A nanobody against a Ranoidea galectin

A lone tryptophan is the landmark of the site on this target, a galectin from Ranoidea. In galectins, this conserved residue stacks against galactose in the sugar-binding groove.

Target sequence: MAADGVVLNHLNLQSGHCVEVKAIIPEGCKGFAINLGKDHKNYLLHFNARFDLHGDTHKIVCNSKEDNAWGVEQRESFFPFQEGSETSICFKYDKDKINVQLSSGENFSFPARFPSDVISFLSLEGIQLKCLTLE

Starting nanobody sequence: QVQLQESGGGLVQAGGSLRLSCAASGTISSSSFMGWYRQAPGKEREFVATITYFGDAFYADSVKGRFTISRDNAKNTVYLQMNSLKPEDTAVYYCAVLGFRGGRDDYWGQGTQVTVSS

The predicted pose of the binder on its target:
Amino acid sequence: MAADGVVLNHLNLQSGHCVEVKAIIPEGCKGFAINLGKDHKNYLLHFNARFDLHGDTHKIVCNSKEDNAWGVEQRESFFPFQEGSETSICFKYDKDKINVQLSSGENFSFPARFPSDVISFLSLEGIQLKCLTLE
Amino acid sequence: QVQLQESGGGLVQAGGSLRLSCAASGTISSSSFMGWYRQAPGKEREFVATITYFGDAFYADSVKGRFTISRDNAKNTVYLQMNSLKPEDTAVYYCAVLGFRGGRDDYWGQGTQVTVSS
Repeated sequence: MAADGVVLNHLNLQSGHCVEVKAIIPEGCKGFAINLGKDHKNYLLHFNARFDLHGDTHKIVCNSKEDNAWGVEQRESFFPFQEGSETSICFKYDKDKINVQLSSGENFSFPARFPSDVISFLSLEGIQLKCLTLE
Repeated sequence: QVQLQESGGGLVQAGGSLRLSCAASGTISSSSFMGWYRQAPGKEREFVATITYFGDAFYADSVKGRFTISRDNAKNTVYLQMNSLKPEDTAVYYCAVLGFRGGRDDYWGQGTQVTVSS
């Protein structure tokens, strides 16, 4: 599915800047992911919203991946997503962390677990991109 | 159409190892993931492990550190290496090809029996 497989290999998200992902969550969505990092083996942030995916129900699960090895999961207490709805998620990179702001009002931070001058990679899985804004 | 065939099940003593294989016939989308689920007698089917096309693996808590999922995209085959097996791992293991959306394009194998004796 073309909308579910967006990959950007030359994103130039520098410290102090943010990227906003506006997207449609498809009807029947089992889950979606937004990945930010260097490439598909090196995620500073794997943001995974699970409706019914990987053994989880209505759970936001975040992690990092370094040289294809997953770090320790961080799980949030809220799940403000609905199938068939539009959502907007803003990721702000601040050298030692990524701040995540949901359009529903929730926010949290995720630690930057390995050094990176720039976030150069973004990919989307299971969600239909409407607009990507780099600030 | 995708058809799935599991192999590698059997009887093994506790502490032993097994490697399950599942070959898919037909074309698998790169937006699909493959996985293993299991069902013990009298229990509901439960998640064991999944792996994306790009190799991102996810595990149930009960098997983390003991089981390893991998896939060979050129052969449309997924593997489950099961180490340090326990009697509670006894189940029919089902291979699956699943989309990020429910229902229509999900494919399930017939299952392979794994029996772990004490």

Every effect described here reflects how a computer-predicted interface was rated, so structures and outcomes alike were computed rather than measured. Numbering is sequential along each chain and follows no antibody scheme. Each step mutated the incumbent, the best binder so far, and was compared with it.

At the start, the binder's CDR2 lay against the target's Trp70, His54 and Lys65, while CDR3 ran along the loop holding Lys30. The binder's Phe33 packed on target Leu53, and its framework Phe47 on His54 and Gly55.

Step 1 combined S31R, G99Y and D106N, and ranked worse. The binder's Gly99 had made a backbone hydrogen bond to target Lys30, and Asp106 a salt bridge to the same lysine, while Ser31 had no steady partner. The variant could not be placed with confidence. Removing the charge and crowding the backbone near Lys30 were both plausible causes.

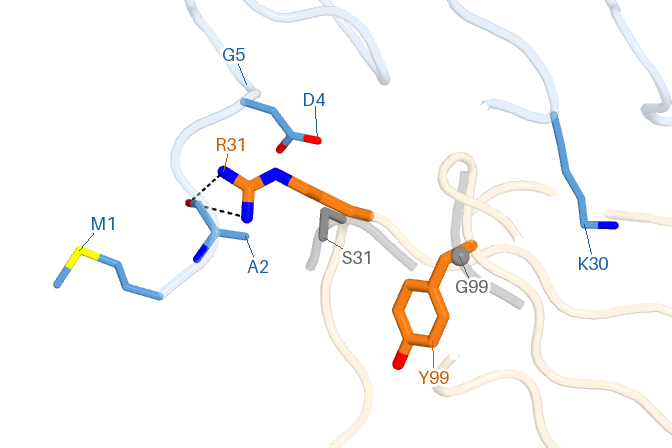
S31R and G99Y near target Asp4 and Lys30, with old side chains in gray, new ones in orange and target residues in blue. Each close-up shows one of several predicted models, with close polar atoms joined by dashes; only those that persist from model to model count as bonds in the text.

In step 2, T50S, G102Y and D106I were predicted to destabilize the complex, and no reliable pose emerged. The binder's Thr50 had hydrogen-bonded to target His54, and Gly102 had paired backbones with Gly28. Tyrosine may not have suited a turn built on glycine, but isoleucine also removed the charge facing Lys30.

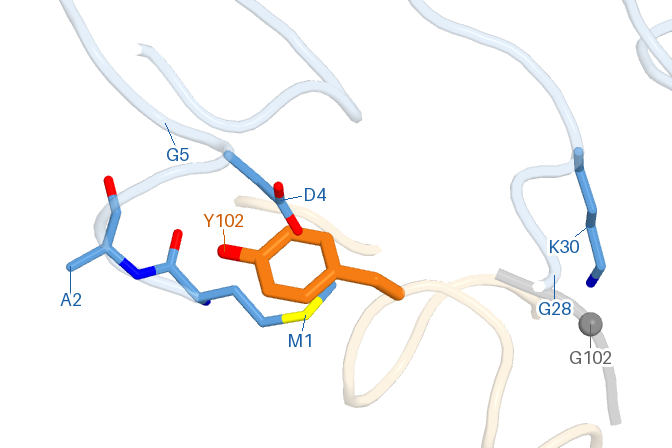
G102Y near target Gly28 and Lys30, laid onto the earlier design's pose.

With T50H, D56M and G103W in step 3, the modelled interface deteriorated and the pose became uncertain. The binder's Asp56 had packed on target Trp70 and formed a salt bridge with Lys65, which methionine cannot do. Bulkier residues also replaced Thr50, beside target His54, and the uninvolved Gly103, so the cause remained open.

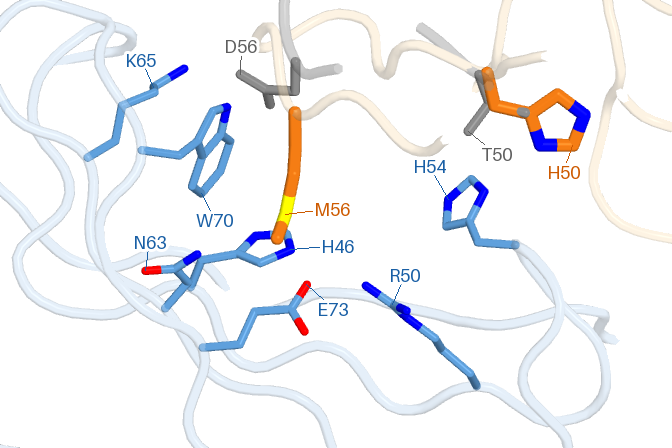
D56M and T50H near target His54, Lys65 and Trp70.

Step 4 tried A57T alone, and the predicted effect was positive. The binder's Ala57 had only grazed target Trp70, whereas Thr57 hydrogen-bonded to it through the backbone. Threonine's branched side chain favors an extended chain and may have held that backbone in position. This design became the incumbent.

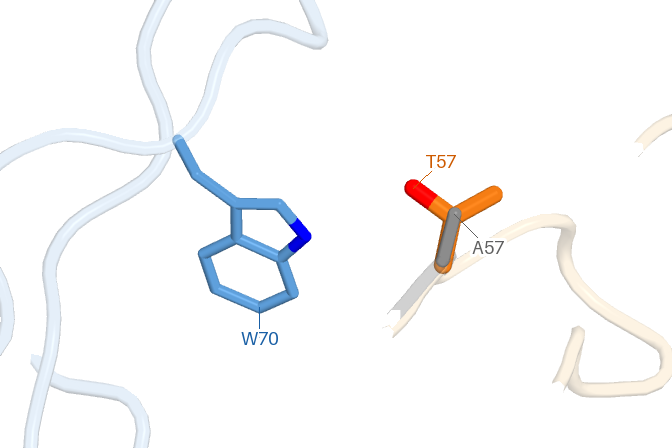
A57T beside target Trp70.

Step 5 brought F54H, D56T and F100Y, and ranked far worse, without a dependable pose. In the incumbent, the binder's Phe54 packed on target His40, and Asp56 also hydrogen-bonded to Tyr43. Phe100 paired backbones with Lys30 and rested on Leu53, Glu125 and Gly126. Losing the aspartate's charge or adding a hydroxyl to the packed ring could each have been costly.

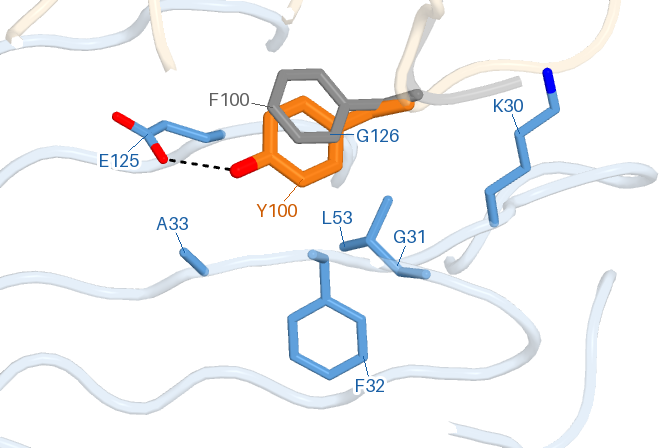
F100Y among target Lys30, Leu53, Glu125 and Gly126.

For S31N, D56E and T57S in step 6, the predicted effect was strongly negative, and the binder found no settled position. Its Ser31 had been hydrogen-bonding to target Asp4, and Thr57 to Trp70. Glutamate kept the charge at position 56 but may have been too long for the space by Tyr43 and Lys65, while serine gave up threonine's branching.

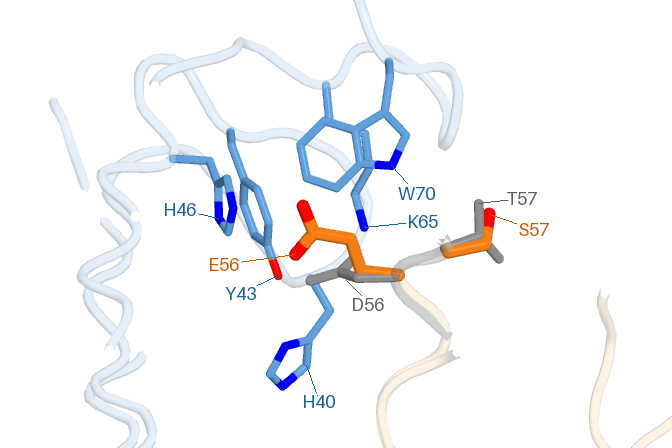
D56E and T57S near target Tyr43, Lys65 and Trp70, laid onto the earlier design's pose.

In step 7, S31M, T52I and T57V made the modelled interface deteriorate sharply, leaving no trustworthy pose. Each exchanged a binder hydroxyl for a nonpolar group, next to target Asp4, Glu125 and Trp70 respectively. Greasy side chains may have been poor neighbors for the two acids, though no mutation was isolated.

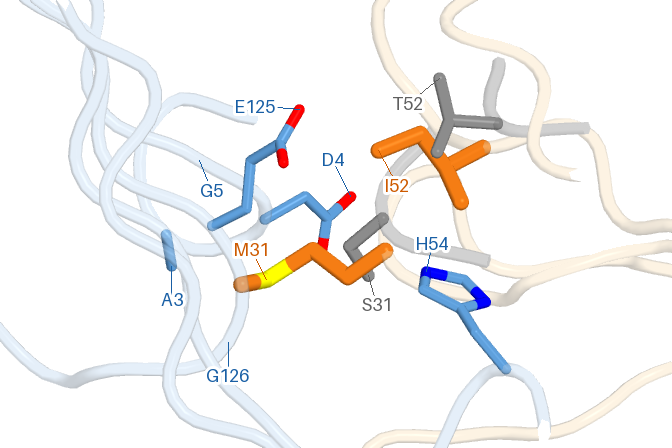
S31M and T52I near target Asp4 and Glu125.

Step 8 joined S29A, F54H and F100W, which were predicted to stabilize the complex greatly. The binder's Trp100 kept the contacts of Phe100 and extended onto target Gly31 and Phe32. The binder's His54 packed on target His40 as phenylalanine had. CDR1 loosened from Asp4, losing the hydrogen bond of Ser29 and the packing of Ser31. The broader indole ring was the likeliest source of the gain, but it was not tested alone. All three mutations were carried forward, and the result suggested that F54H had not by itself caused the loss in step 5.

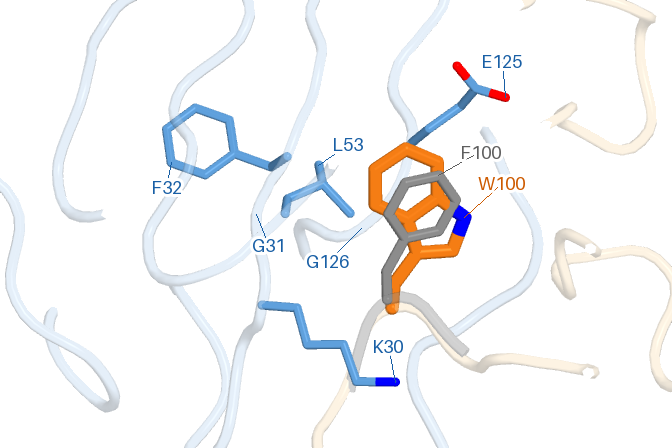
F100W against target Lys30, Gly31, Phe32, Leu53, Glu125 and Gly126.

Step 9, with A29T, F33Y and R101N, ranked far worse. The binder's residue 29 stayed out of contact, and Tyr33 added target His54 to its packing on Leu53. However, Asn101 only brushed the stretch from Pro26 to Cys29, where Arg101 had packed on Pro26, and Trp100 lost Gly31 and Phe32. CDR3 seemed to sit less snugly.

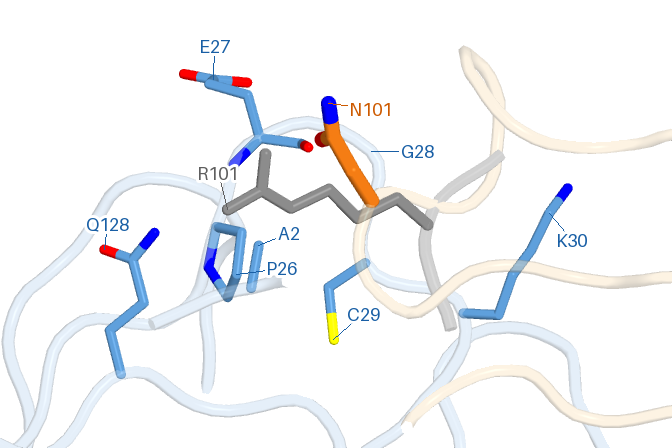
R101N by the target loop from Pro26 to Lys30.

Step 10 tested R104Y by itself, with a strongly negative predicted effect. Neither residue at this CDR3 position touched the target steadily, so the contacts did not explain the loss.

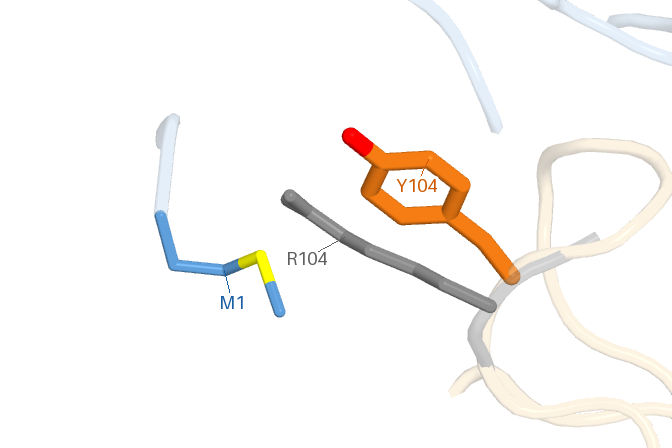
R104Y with target Met1.

R101N alone, in step 11, was predicted to destabilize the complex severely. The binder's Asn101 still packed on target Pro26 and added Cys29, so the contacts again offered no explanation. This mutation could have accounted for much of the loss in step 9.

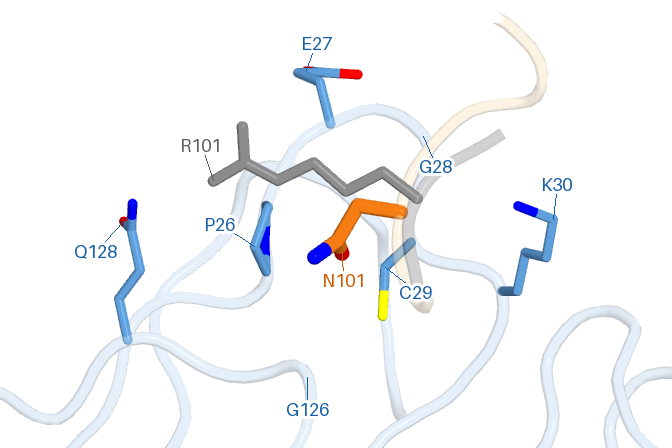
R101N next to target Pro26 and Cys29.

Step 12 put S31G, R101N and R104Y together, and the modelled interface improved. The binder's Tyr104 now packed on target Ala2 and hydrogen-bonded to the backbone of Ala3. Asn101 lay on Pro26 and Cys29, and Gly102 switched its backbone partner from Gly28 to Glu27. The binder's residue 31 gave up a faint contact with Asp4. Two mutations that had each fared badly alone thus belonged to a better design, perhaps because CDR3 resettled with both arginines gone, or because the glycine made room for the target's N terminus. All three entered the incumbent.

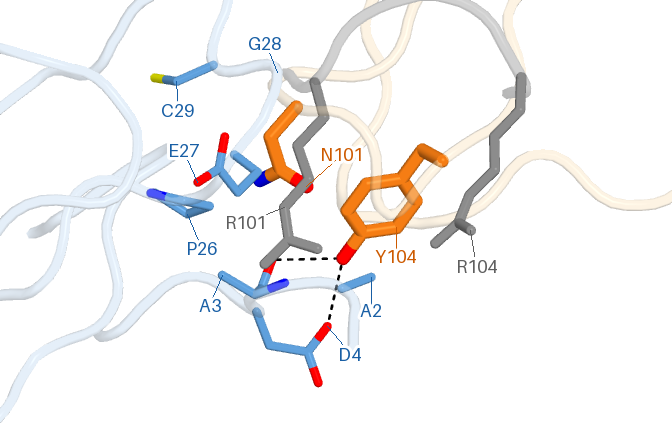
R101N and R104Y near target Ala2, Ala3, Pro26 and Cys29.

In step 13, S30K, T52N and G103E ranked much worse. The binder's Asn52 gained a hydrogen bond to target Glu125, but Lys30 of the binder made no steady contact where serine had grazed Asp4. Glu103 only skimmed the target's N terminus. The new charges found no partners, and replacing glycine may have strained CDR3, although the contacts showed no clear cause.

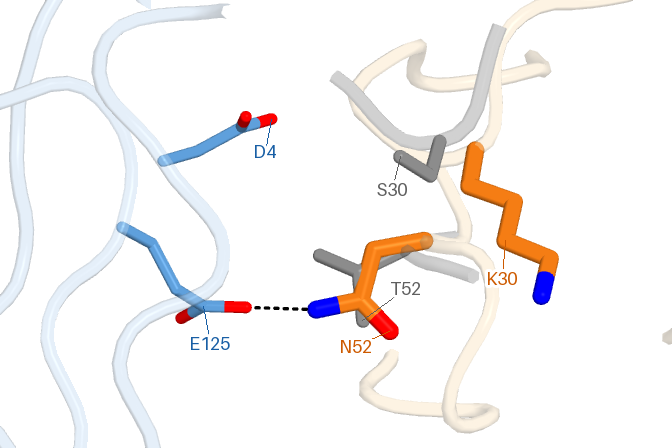
S30K and T52N with target Asp4 and Glu125.

The predicted effect of G102R, G103N and D106G in step 14 was heavily negative, with no credible pose. The binder's Gly102 had paired with the backbone of target Glu27, and Gly103 had grazed Ala2. Replacing both probably restricted the turn, while D106G removed the salt bridge to Lys30.

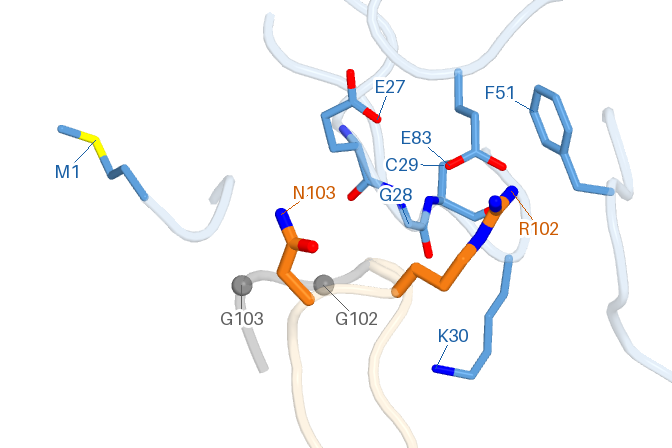
G102R and G103N near target Glu27, Gly28 and Lys30, laid onto the earlier design's pose.

Step 15 made the single mutation T52D, and the modelled interface deteriorated. The binder's Thr52 had lightly touched target Glu125, whereas aspartate made no steady contact. Asp56 moved away from Glu125 but lost its hydrogen bond and packing with Tyr43, and Gly102 regained Gly28. Replacing threonine may have shifted CDR2, here perhaps compounded by repulsion from Glu125.

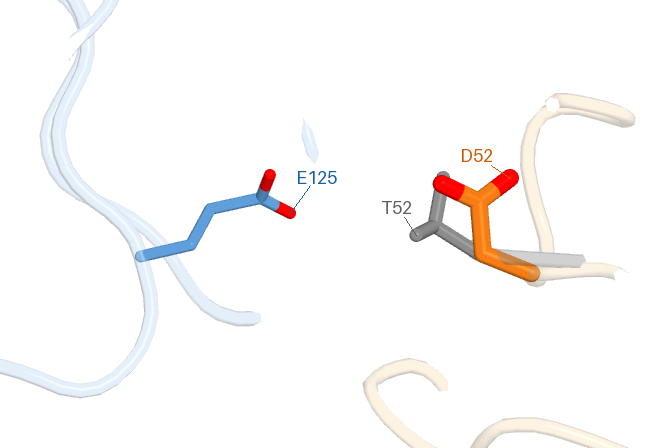
T52D near target Glu125.

F58Y, in step 16, was predicted to destabilize the complex. The binder's Phe58 had packed on target His46, His54 and Trp70. Tyrosine kept the latter two and hydrogen-bonded to His46, but the distant Tyr104 lost hold of Ala2 and Ala3. The spot may have fitted phenylalanine so closely that an added hydroxyl displaced the binder.

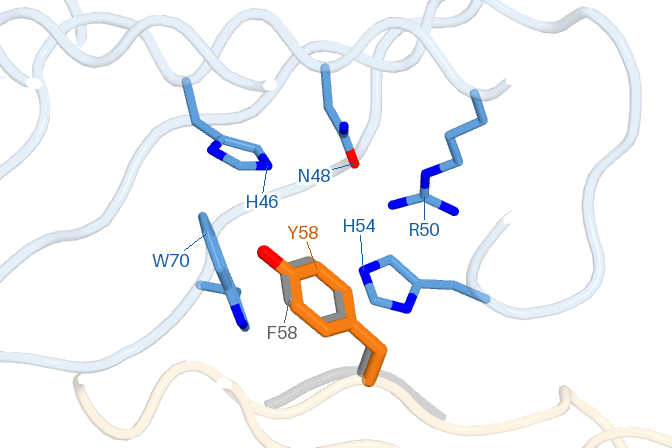
F58Y among target His46, His54 and Trp70.

Step 17 combined D56S, F58I and Y104H, and ranked far worse, with the pose left unresolved. The binder gave up both the charge facing target Lys65 and the aromatic ring beside Trp70, and its tyrosine at Ala2 and Ala3 was replaced. Any of these could have mattered.

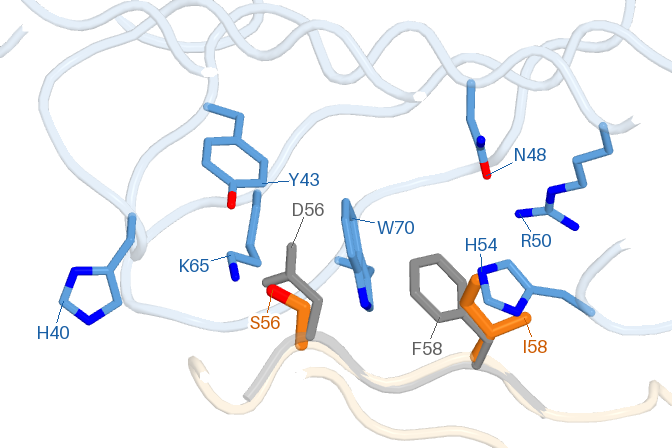
D56S and F58I near target His54, Lys65 and Trp70, laid onto the earlier design's pose.

With T50I, F58L and N101P in step 18, the modelled interface deteriorated badly and no convincing pose remained. Isoleucine could not supply the binder's side-chain hydrogen bond to target His54, and leucine lacked a flat face for Trp70. Proline may also have distorted CDR3 beside Pro26 and Cys29.

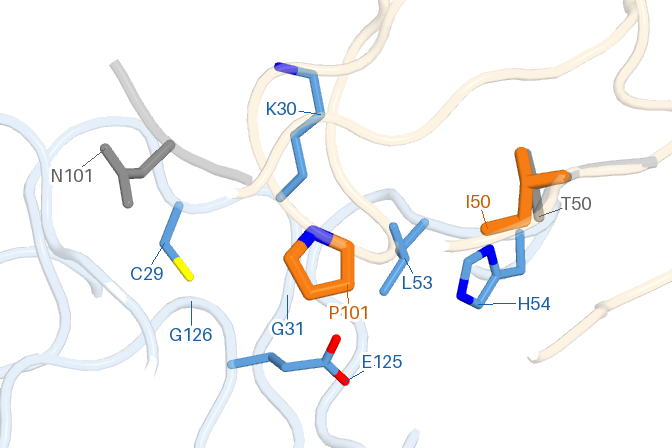
N101P and T50I near target Cys29 and His54, laid onto the earlier design's pose.

The best design overall came from step 12 and carried S29A, S31G, F54H, A57T, F100W, R101N and R104Y. It ranked far better than the start, and its interface was predicted with confidence.

Final sequence: QVQLQESGGGLVQAGGSLRLSCAASGTIASGSFMGWYRQAPGKEREFVATITYHGDTFYADSVKGRFTISRDNAKNTVYLQMNSLKPEDTAVYYCAVLGWNGGYDDYWGQGTQVTVSS

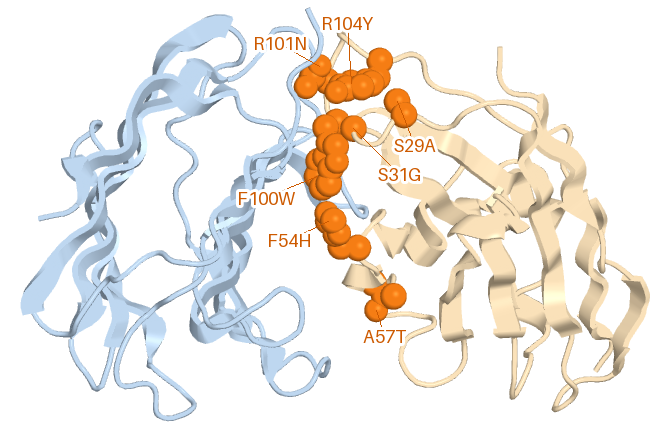
The final complex, with the target in pale blue, the binder in pale orange and side chains that differ from the start as orange spheres.

Around the target's Trp70, the predictions favored a plain aromatic ring at binder position 58, threonine at 57, and a short acid at 56 to meet Lys65 and Tyr43. They also favored keeping Thr50 for its hydrogen bond to target His54, Thr52 near Glu125, and Phe33 on Leu53, with the untested Phe47 covering His54 and Gly55. Of these preferences, only those at 52, 57 and 58 rested on single mutations.

Along the target's Lys30 loop, they favored a large aromatic at binder position 100, tryptophan in the best design, with glycines at 99, 102 and 103 and an acid at 106 facing the lysine. That evidence came from grouped mutations. Asn101 and Tyr104 were favored only as a set with the binder's Gly31.

The predictions argued against another acid beside target Glu125, a hydroxyl on the binder's ring at 58, and removing either CDR3 arginine alone. Every variant that replaced binder Asp56, Asp106 or a CDR3 glycine also ranked worse, though always with other mutations present. A new hydrogen bond was not enough by itself, and the favored designs were those that kept their hold on both the Trp70 patch and the Lys30 loop.